# A helical minibinder against an exonuclease domain-containing protein

The binder covered a largely hydrophobic surface of an exonuclease domain-containing protein, formed by helices and neighboring loops and dotted with polar groups. All structures and binding effects here were computed and would need testing at the bench.

Target: MSKDLLRFKKDQKYIFFDFETCGLNLGSLRNKPWQLAFITIENGKIKEKKDYWLKWENLVVSDGAAKVTGCTQSKYDKKAVDPKEPLECFESYLYDPSYLKVGHNILGFDVYMHGLCRRLMGLKPDYSFLPQSIDTLALSRSVQGDIEFDQEEDFILWQYKVLSLRKIKGKNRLIDLCKKYDIDFDPQKLHDALYDIEKNYEVFKKLLWEVEI

Starting binder, 69 residues: GITTMEKYEMMVDTAYLRTMLEFAKDELKRLKREDGSGLDIAIYQMMIDIAEMMLDIAEAAMEKVLKMN

Backbone model:
């Protein structure tokens, strides 16, 4: 049963997104996302690229976080903007059912960060987009573990199951997948959100030929 | 009954906890490999121990909820 597979749907729209945090404080819900980046894909082409730095009260960029991310306190203070319009722009795609929402470990991280953004704005989290979400970490883990998606299963539950399997130990970071699929990756651009998202799109196209979704 | 949105919230929270636990474990391995601060190692170990307990509880609760529906 191979009809309607995404590998054949040239008119399917996608949004790839990624949130970046200064999150070295692992026991705290203070992992506020300082950057939201996304691209939209229509007819196999990037239609829109957005790279928003989000202004939150009392966000402090440590020297350690600045070294890892390249985001210094001075740079953040200059570039960060009120999150309202960036989030409204992002949500215009996120809640549009014609777009599939894609990212690497988004179900384990970025979806939570988006919910936190809404809470910081005084809104309730709204996860109604989840059934239309595709997590490339879940896909790559399913390939590594030889775990097929049964079309009779709930796709979002299947992805969460694959993400939770402790027996899957292989290397599934985006850079590892780029190496696996012979996709060029500049290590010096690691943690550049738009660069990572564009590489995720390249990896996603490869994964569509290994997972029947 | 538990709503679909409440189920999604449980799934999101549990998956986030798992991600943070894996990051903490990786960081602890790096600290030990690089002969890092004994205080930092102790803090990460304590955070990992607490997070593993919380994750076990959350996964058990989610498993029951998913089987009910």
């Amino acid at each position: 049963m191979s009809k309607d597979l995404l590998r054949f749907k040239k008119d399917q729209k996608y949004i790839f997104f990624d949130f970046e945090t200064c999150g070295l404080n692992l026991g705290s819900l203070r992992n506020k996302p300082w950057q939201l980046a996304f691209i939209t894909i229509e007819n196999g082409k990037i239609k829109e690229k957005k790279d928003y730095w989000l202004k939150w009260e009392n966000l402090v960029v440590s020297d350690g976080a600045a070294k890892v991310t390249g985001c210094t306190q001075s740079k953040y203070d200059k570039k960060a903007v009120d999150p309202k319009e960036p989030l409204e722009c992002f949500e215009s795609y996120l809640y549009d059912p014609s777009y599939l929402k894609v990212g690497h470990n988004i179900l384990g991280f970025d979806v939570y960060m988006h919910g936190l953004c809404r809470r910081l704005m005084g809104l309730k989290p709204d996860y109604s987009f989840l059934p239309q979400s595709i997590d490339t970490l879940a896909l790559s883990r399913s390939v590594q573990g030889d775990i097929e998606f049964d079309q009779e299963e709930d796709f979002i539950l299947w992805q969460y199951k694959v993400l939770s399997l402790r027996k899957i130990k292989g290397k599934n970071r985006l850079i590892d997948l780029c190496k696996k699929y012979d996709i060029d990756f500049d290590p010096q651009k690691l943690h550049d959100a738009l660069y990572d998202i564009e590489k995720n799109y390249e990896v996603f196209k490869k994964l569509l030929w290994e997972v029947e979704i | 009954g538990i709503t679909t949105m409440e189920k999604y919230e449980m799934m999101v929270d549990t998956a986030y906890l798992r991600t943070m636990l894996e990051f903490a474990k990786d960081e602890l391995k790096r600290l030990k490999r690089e002969d890092g601060s004994g205080l930092d190692i102790a803090i990460y170990q304590m955070m990992i121990d607490i997070a593993e307990m919380m994750l076990d509880i959350a996964e058990a609760a989610m498993e029951k909820v998913l089987k009910m529906n």

The binder's helix 1 made most of the contacts, around the target's Phe109, Tyr112, Tyr127 and Tyr160, while helix 2 reached the target's Leu26, Leu157 and Arg166. Each design made two changes to the parent, the best binder up to that point.

## Design 1: V12L and Y44V

In helix 1, Val12 rested against the target's Val111, Tyr112 and Tyr127; Tyr44, in helix 2, had no steady partner. As I read the prediction, the pair was a loss for binding, and it was dropped. Leu12 reached the target's Leu107 and Leu130 but left Tyr112, and the binder's Tyr16 lost its hydrogen bond to target Asn31. The longer side chain may have shifted the helix.

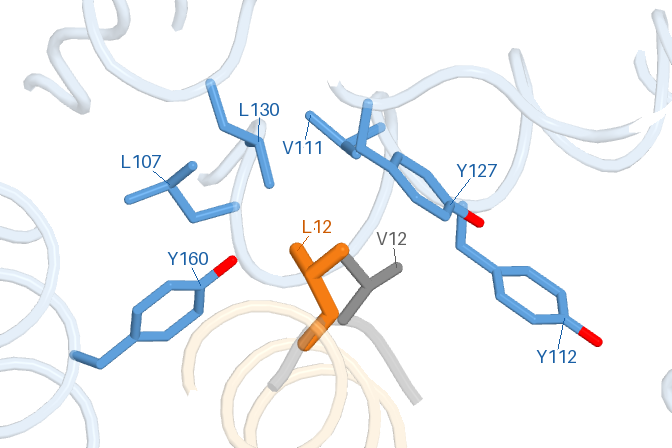
V12L (old side chain gray, new orange) among the target's Leu107, Val111, Tyr112, Tyr127 and Leu130 (blue). Throughout, dashed lines are the polar contacts of just the one model drawn; a bond that most other predictions lack is treated as absent in the text.

## Design 2: M5F and Y16F

In helix 1, Met5 lay along the target's Asp126, Tyr127 and Ser128. Tyr16 touched target Phe109, Tyr112 and Met113 and hydrogen-bonded to Asn31. The computed verdict was strongly unfavorable, so the parent stayed. No reliable pose emerged; the missing hydroxyl or a rigid ring at position 5 could have been responsible.

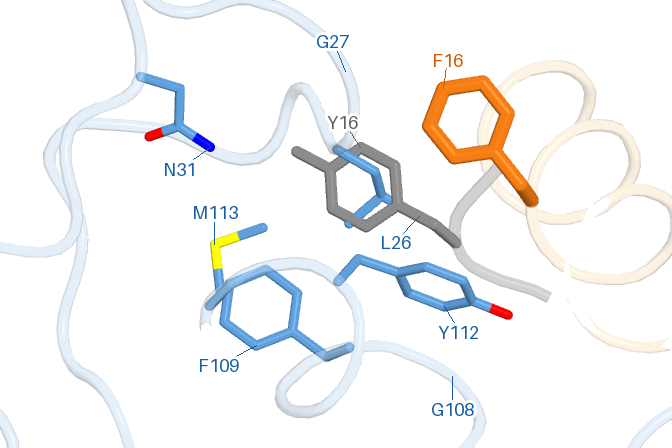
Y16F beside the target's Asn31, Phe109, Tyr112 and Met113.

## Design 3: M5E and R18M

Met5 again gave up its place by the target's Tyr127, and Arg18, also in helix 1, had touched target Ser164. Predicted result: a large regression, not kept. The binder's placement was uncertain, perhaps because methionine's flexible, nonpolar chain suited position 5.

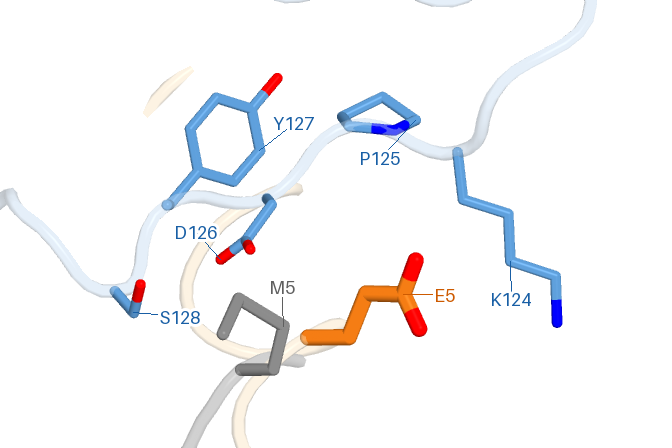
M5E laid onto the parent's pose, near the target's Asp126, Tyr127 and Ser128.

## Design 4: V12I and A24S

Val12 sat among the target's Val111, Tyr112 and Tyr127, and helix 1's Ala24 touched target Leu26. With these changes, binding was expected to weaken sharply, and neither was retained. No trustworthy pose showed why, though one extra carbon might have crowded position 12.

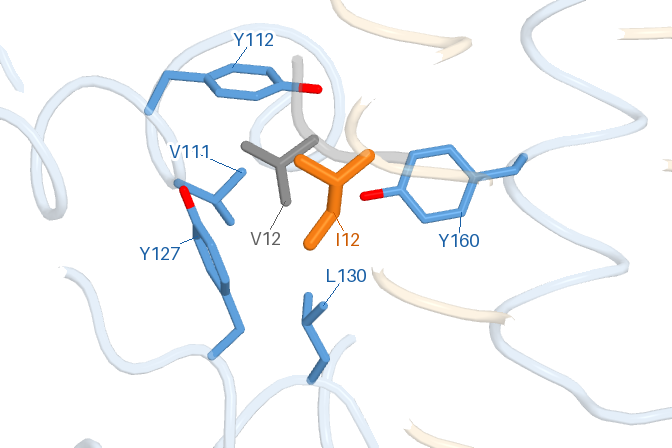
V12I among the target's Val111, Tyr112 and Tyr127.

## Design 5: V12S and E59S

Val12 filled that same hydrophobic site, while Glu59 in helix 2 formed a salt bridge with target Arg166. I read the prediction as a large loss, leaving the parent in place. The binder found no dependable pose, plausibly because the serines sacrificed both nonpolar packing and a charge pair.

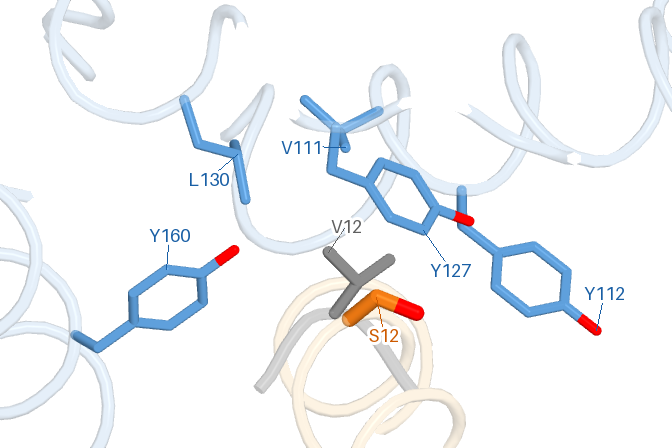
V12S laid onto the parent's pose, near the target's Val111, Tyr112 and Tyr127.

## Design 6: M5E and F23K

Met5 bordered the target's Tyr127, and Phe23 in helix 1 leaned on target Leu24. The modelled effect was highly unfavorable, and the pair was discarded. No clear pose resulted; both changes put charge where nonpolar side chains had packed, a likely cost.

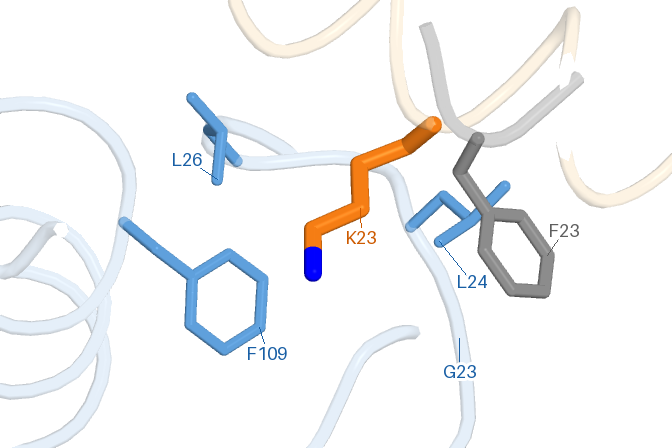
F23K near the target's Leu24, Leu26 and Phe109.

## Design 7: D13N and E52D

Asp13 in helix 1 only grazed target Tyr112, and Glu52 in helix 2 had no lasting contact. Predicted result: an improvement, and this became the parent. Asn13 still grazed Tyr112, while Asp52 just reached target Arg166. Shedding a charge beside an aromatic patch may have helped, but such faint contacts explained little.

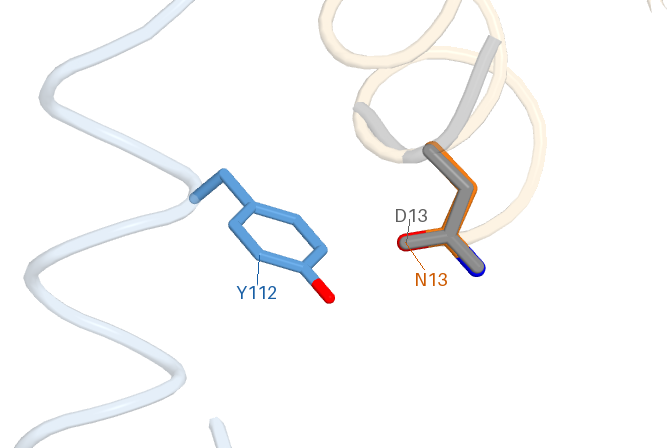
D13N beside the target's Tyr112.

## Design 8: M20S and L66I

Met20 in helix 1 touched target Leu26, and Leu66 in helix 2 touched target Leu157. With both replaced, binding was expected to stay about the same, so the parent stood. Ser20 had no steady partner and Ile66 only brushed Leu157, while the binder's Met11 gained contact with target Ile156. Met20's packing seemed dispensable.

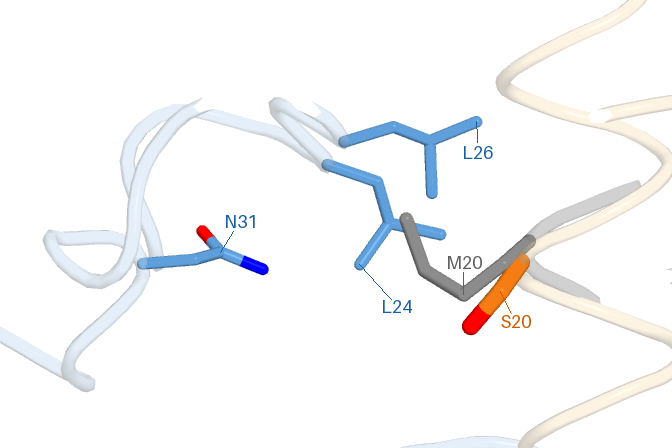
M20S near the target's Leu24, Leu26 and Asn31.

## Design 9: R18N and T19I

Arg18 lay against the target's Leu163 and Ser164. Its neighbor Thr19 touched target Phe109 and hydrogen-bonded to Asn105 and the Gly108 backbone. To my eye the prediction was a severe loss, and the pair was dropped. The pose was unresolved. Isoleucine could not supply threonine's hydrogen bonds, though shortening Arg18 may also have mattered.

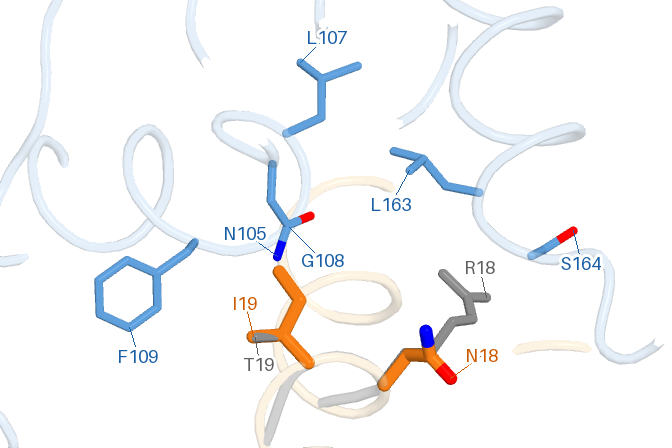
T19I and R18N laid onto the parent's pose, near the target's Asn105, Gly108, Phe109, Leu163 and Ser164.

## Design 10: F23N and D52E

Phe23 contacted the target's Leu24 and Phe109; Asp52, which returned to glutamate, had skimmed target Arg166. The computed call was strongly unfavorable, so the parent remained. No convincing pose appeared. Since the starting binder had docked with Glu52, the lost aromatic ring was the likelier cause.

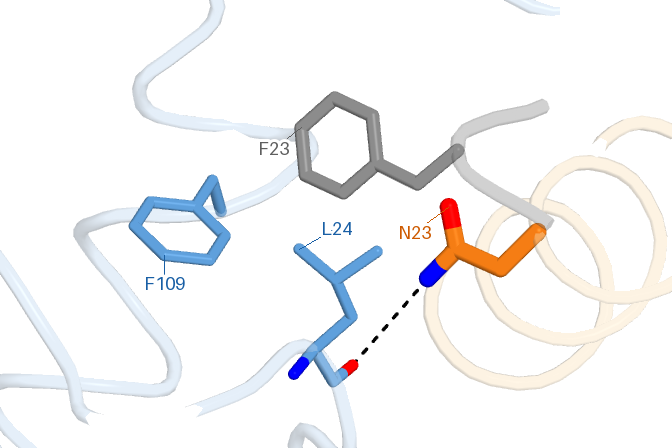
F23N near the target's Leu24 and Phe109.

## Design 11: E9D and A42E

Glu9 in helix 1 formed a salt bridge with target Arg119 and touched Tyr127; Ala42 in helix 2 had no regular partner. Predicted result: a steep regression, not carried forward. Docking was uncertain. Aspartate may have lacked the reach, or Glu42 may have disturbed the binder itself.

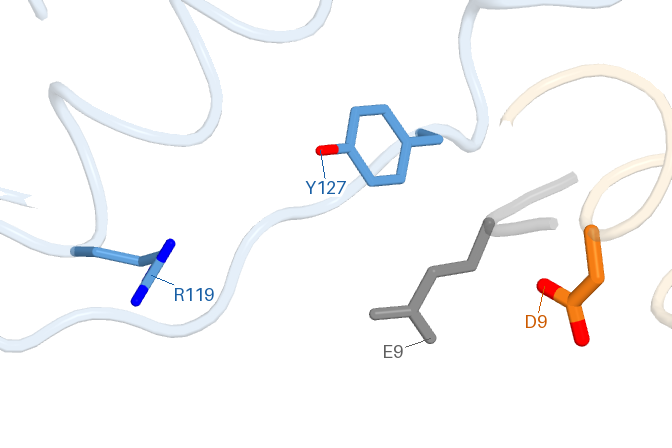
E9D near the target's Arg119 and Tyr127.

## Design 12: R18E and D56Q

Arg18 met the target's Leu163 and Ser164, and Asp56 in helix 2 paired with target Arg166. Once both were changed, binding was expected to fall greatly, and the parent was kept. No reliable pose remained. Glutamine gave up the charge needed for a salt bridge, and position 18 may have needed arginine's long, hydrogen-bonding side chain.

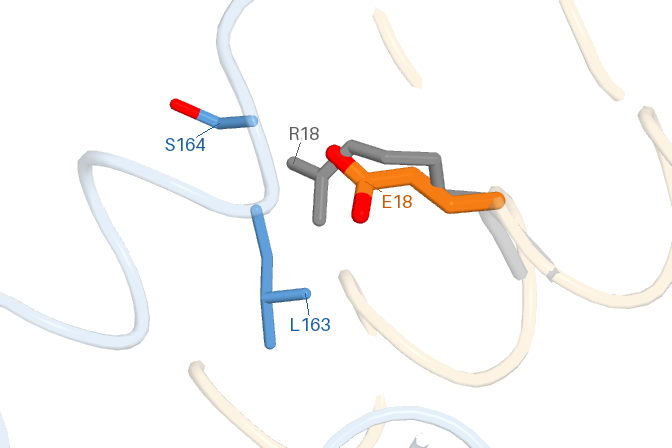
R18E laid onto the parent's pose, beside the target's Leu163 and Ser164.

## Design 13: M20Q and I41R

Met20 rested on target Leu26, and Ile41 in helix 2 had no steady contact. I read the prediction as a gain, making this the parent. Gln20 lightly touched the target's Asn31 and Phe109, and Arg41 stayed unengaged.

Around target Arg166, the binder's Asp52 gained a salt bridge and Leu55 packed in, although Glu59 lost its bridge and Lys25 brought a like charge close. This rearrangement may have helped, but neither change could be credited alone.

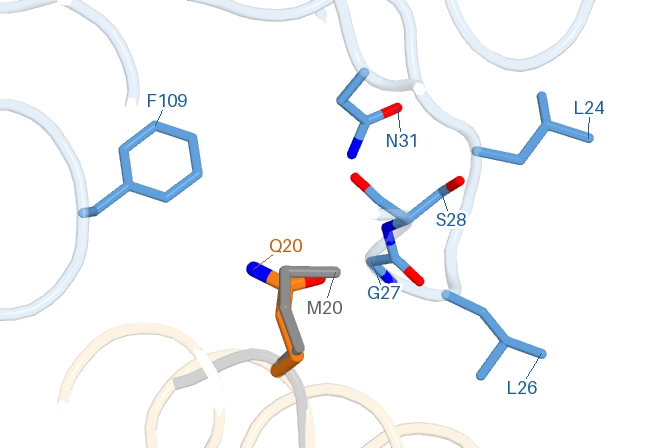
M20Q near the target's Leu26, Asn31 and Phe109.

## Design 14: L55V and L66F

In helix 2, Leu55 lay on target Arg166, and Leu66 on target Leu157, Tyr160 and Lys161. The modelled effect was very unfavorable, and both changes were set aside. Val55 lost contact, Phe66 kept only Leu157, and the binder's Glu59 lost its hydrogen bond to the Arg166 backbone. A shorter side chain and a bulkier one may have unseated helix 2.

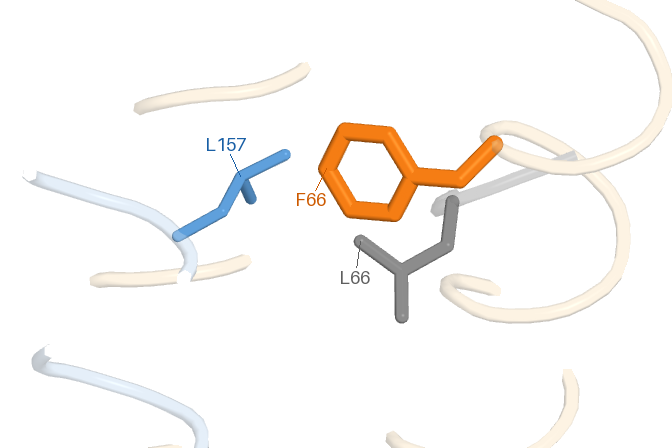
L66F beside the target's Leu157, with the old binder laid onto the new pose.

## Design 15: E9R and M11E

In helix 1, Glu9 touched target Tyr127, and Met11 touched target Leu157 and Tyr160. Predicted result: a large regression, so the parent stayed. No credible pose was found. Glu11 probably put charge against a hydrophobic patch, and Arg9 may have repelled target Arg119.

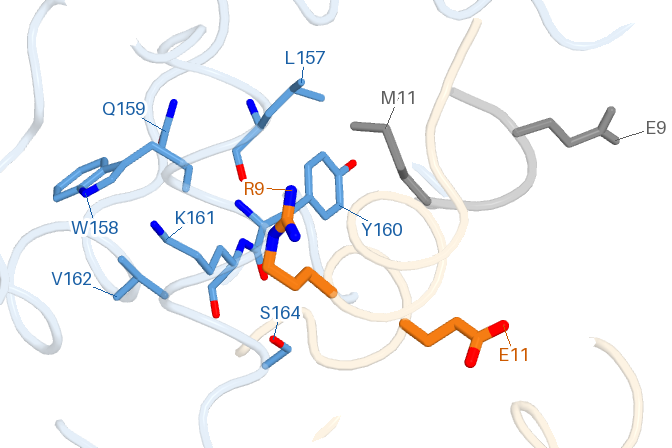
M11E and E9R laid onto the parent's pose, with the target's Leu157, Tyr160 and Lys161.

## The final binder

Design 13 was best overall, carrying D13N, M20Q, I41R and E52D. It was predicted to bind far better than the start, with a confidently modelled interface.

Final binder: GITTMEKYEMMVNTAYLRTQLEFAKDELKRLKREDGSGLDRAIYQMMIDIADMMLDIAEAAMEKVLKMN

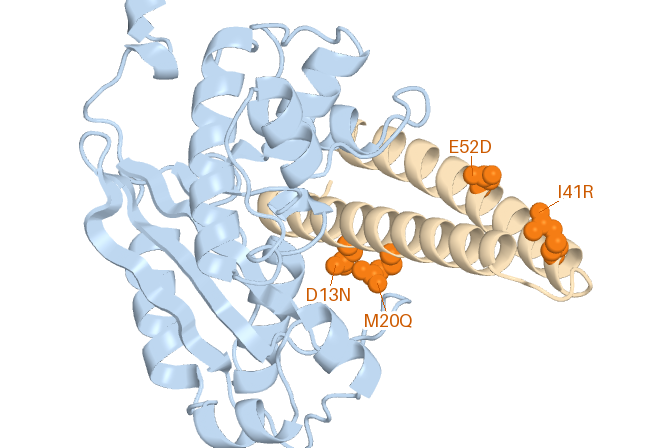
The final complex, target pale blue and binder pale orange, with side chains that differ from the start as orange spheres.

## What this target wants

The predictions favored hydrophobic packing along the binder's helix 1: Met5 by the target's Ser128, Tyr8 on Tyr127, Met11 on Leu157 and Tyr160, compact Val12 against Val111 and Tyr112, and aromatic Tyr16 on Phe109. The binder's Arg18 and Thr19 supplied hydrogen bonds to target Asn105 and nearby backbone.

On helix 2, they favored acidic Asp52, Asp56 and Glu59 around the target's Arg166, with leucines at binder positions 55 and 66. Peripheral positions 13 and 20 accepted neutral amides.

The predictions argued against resizing the binder's Val12, putting charged or polar residues at positions 5, 11 or 23, and replacing Glu9, Arg18 or Thr19. Because changes came in pairs, each single-position preference remained an inference.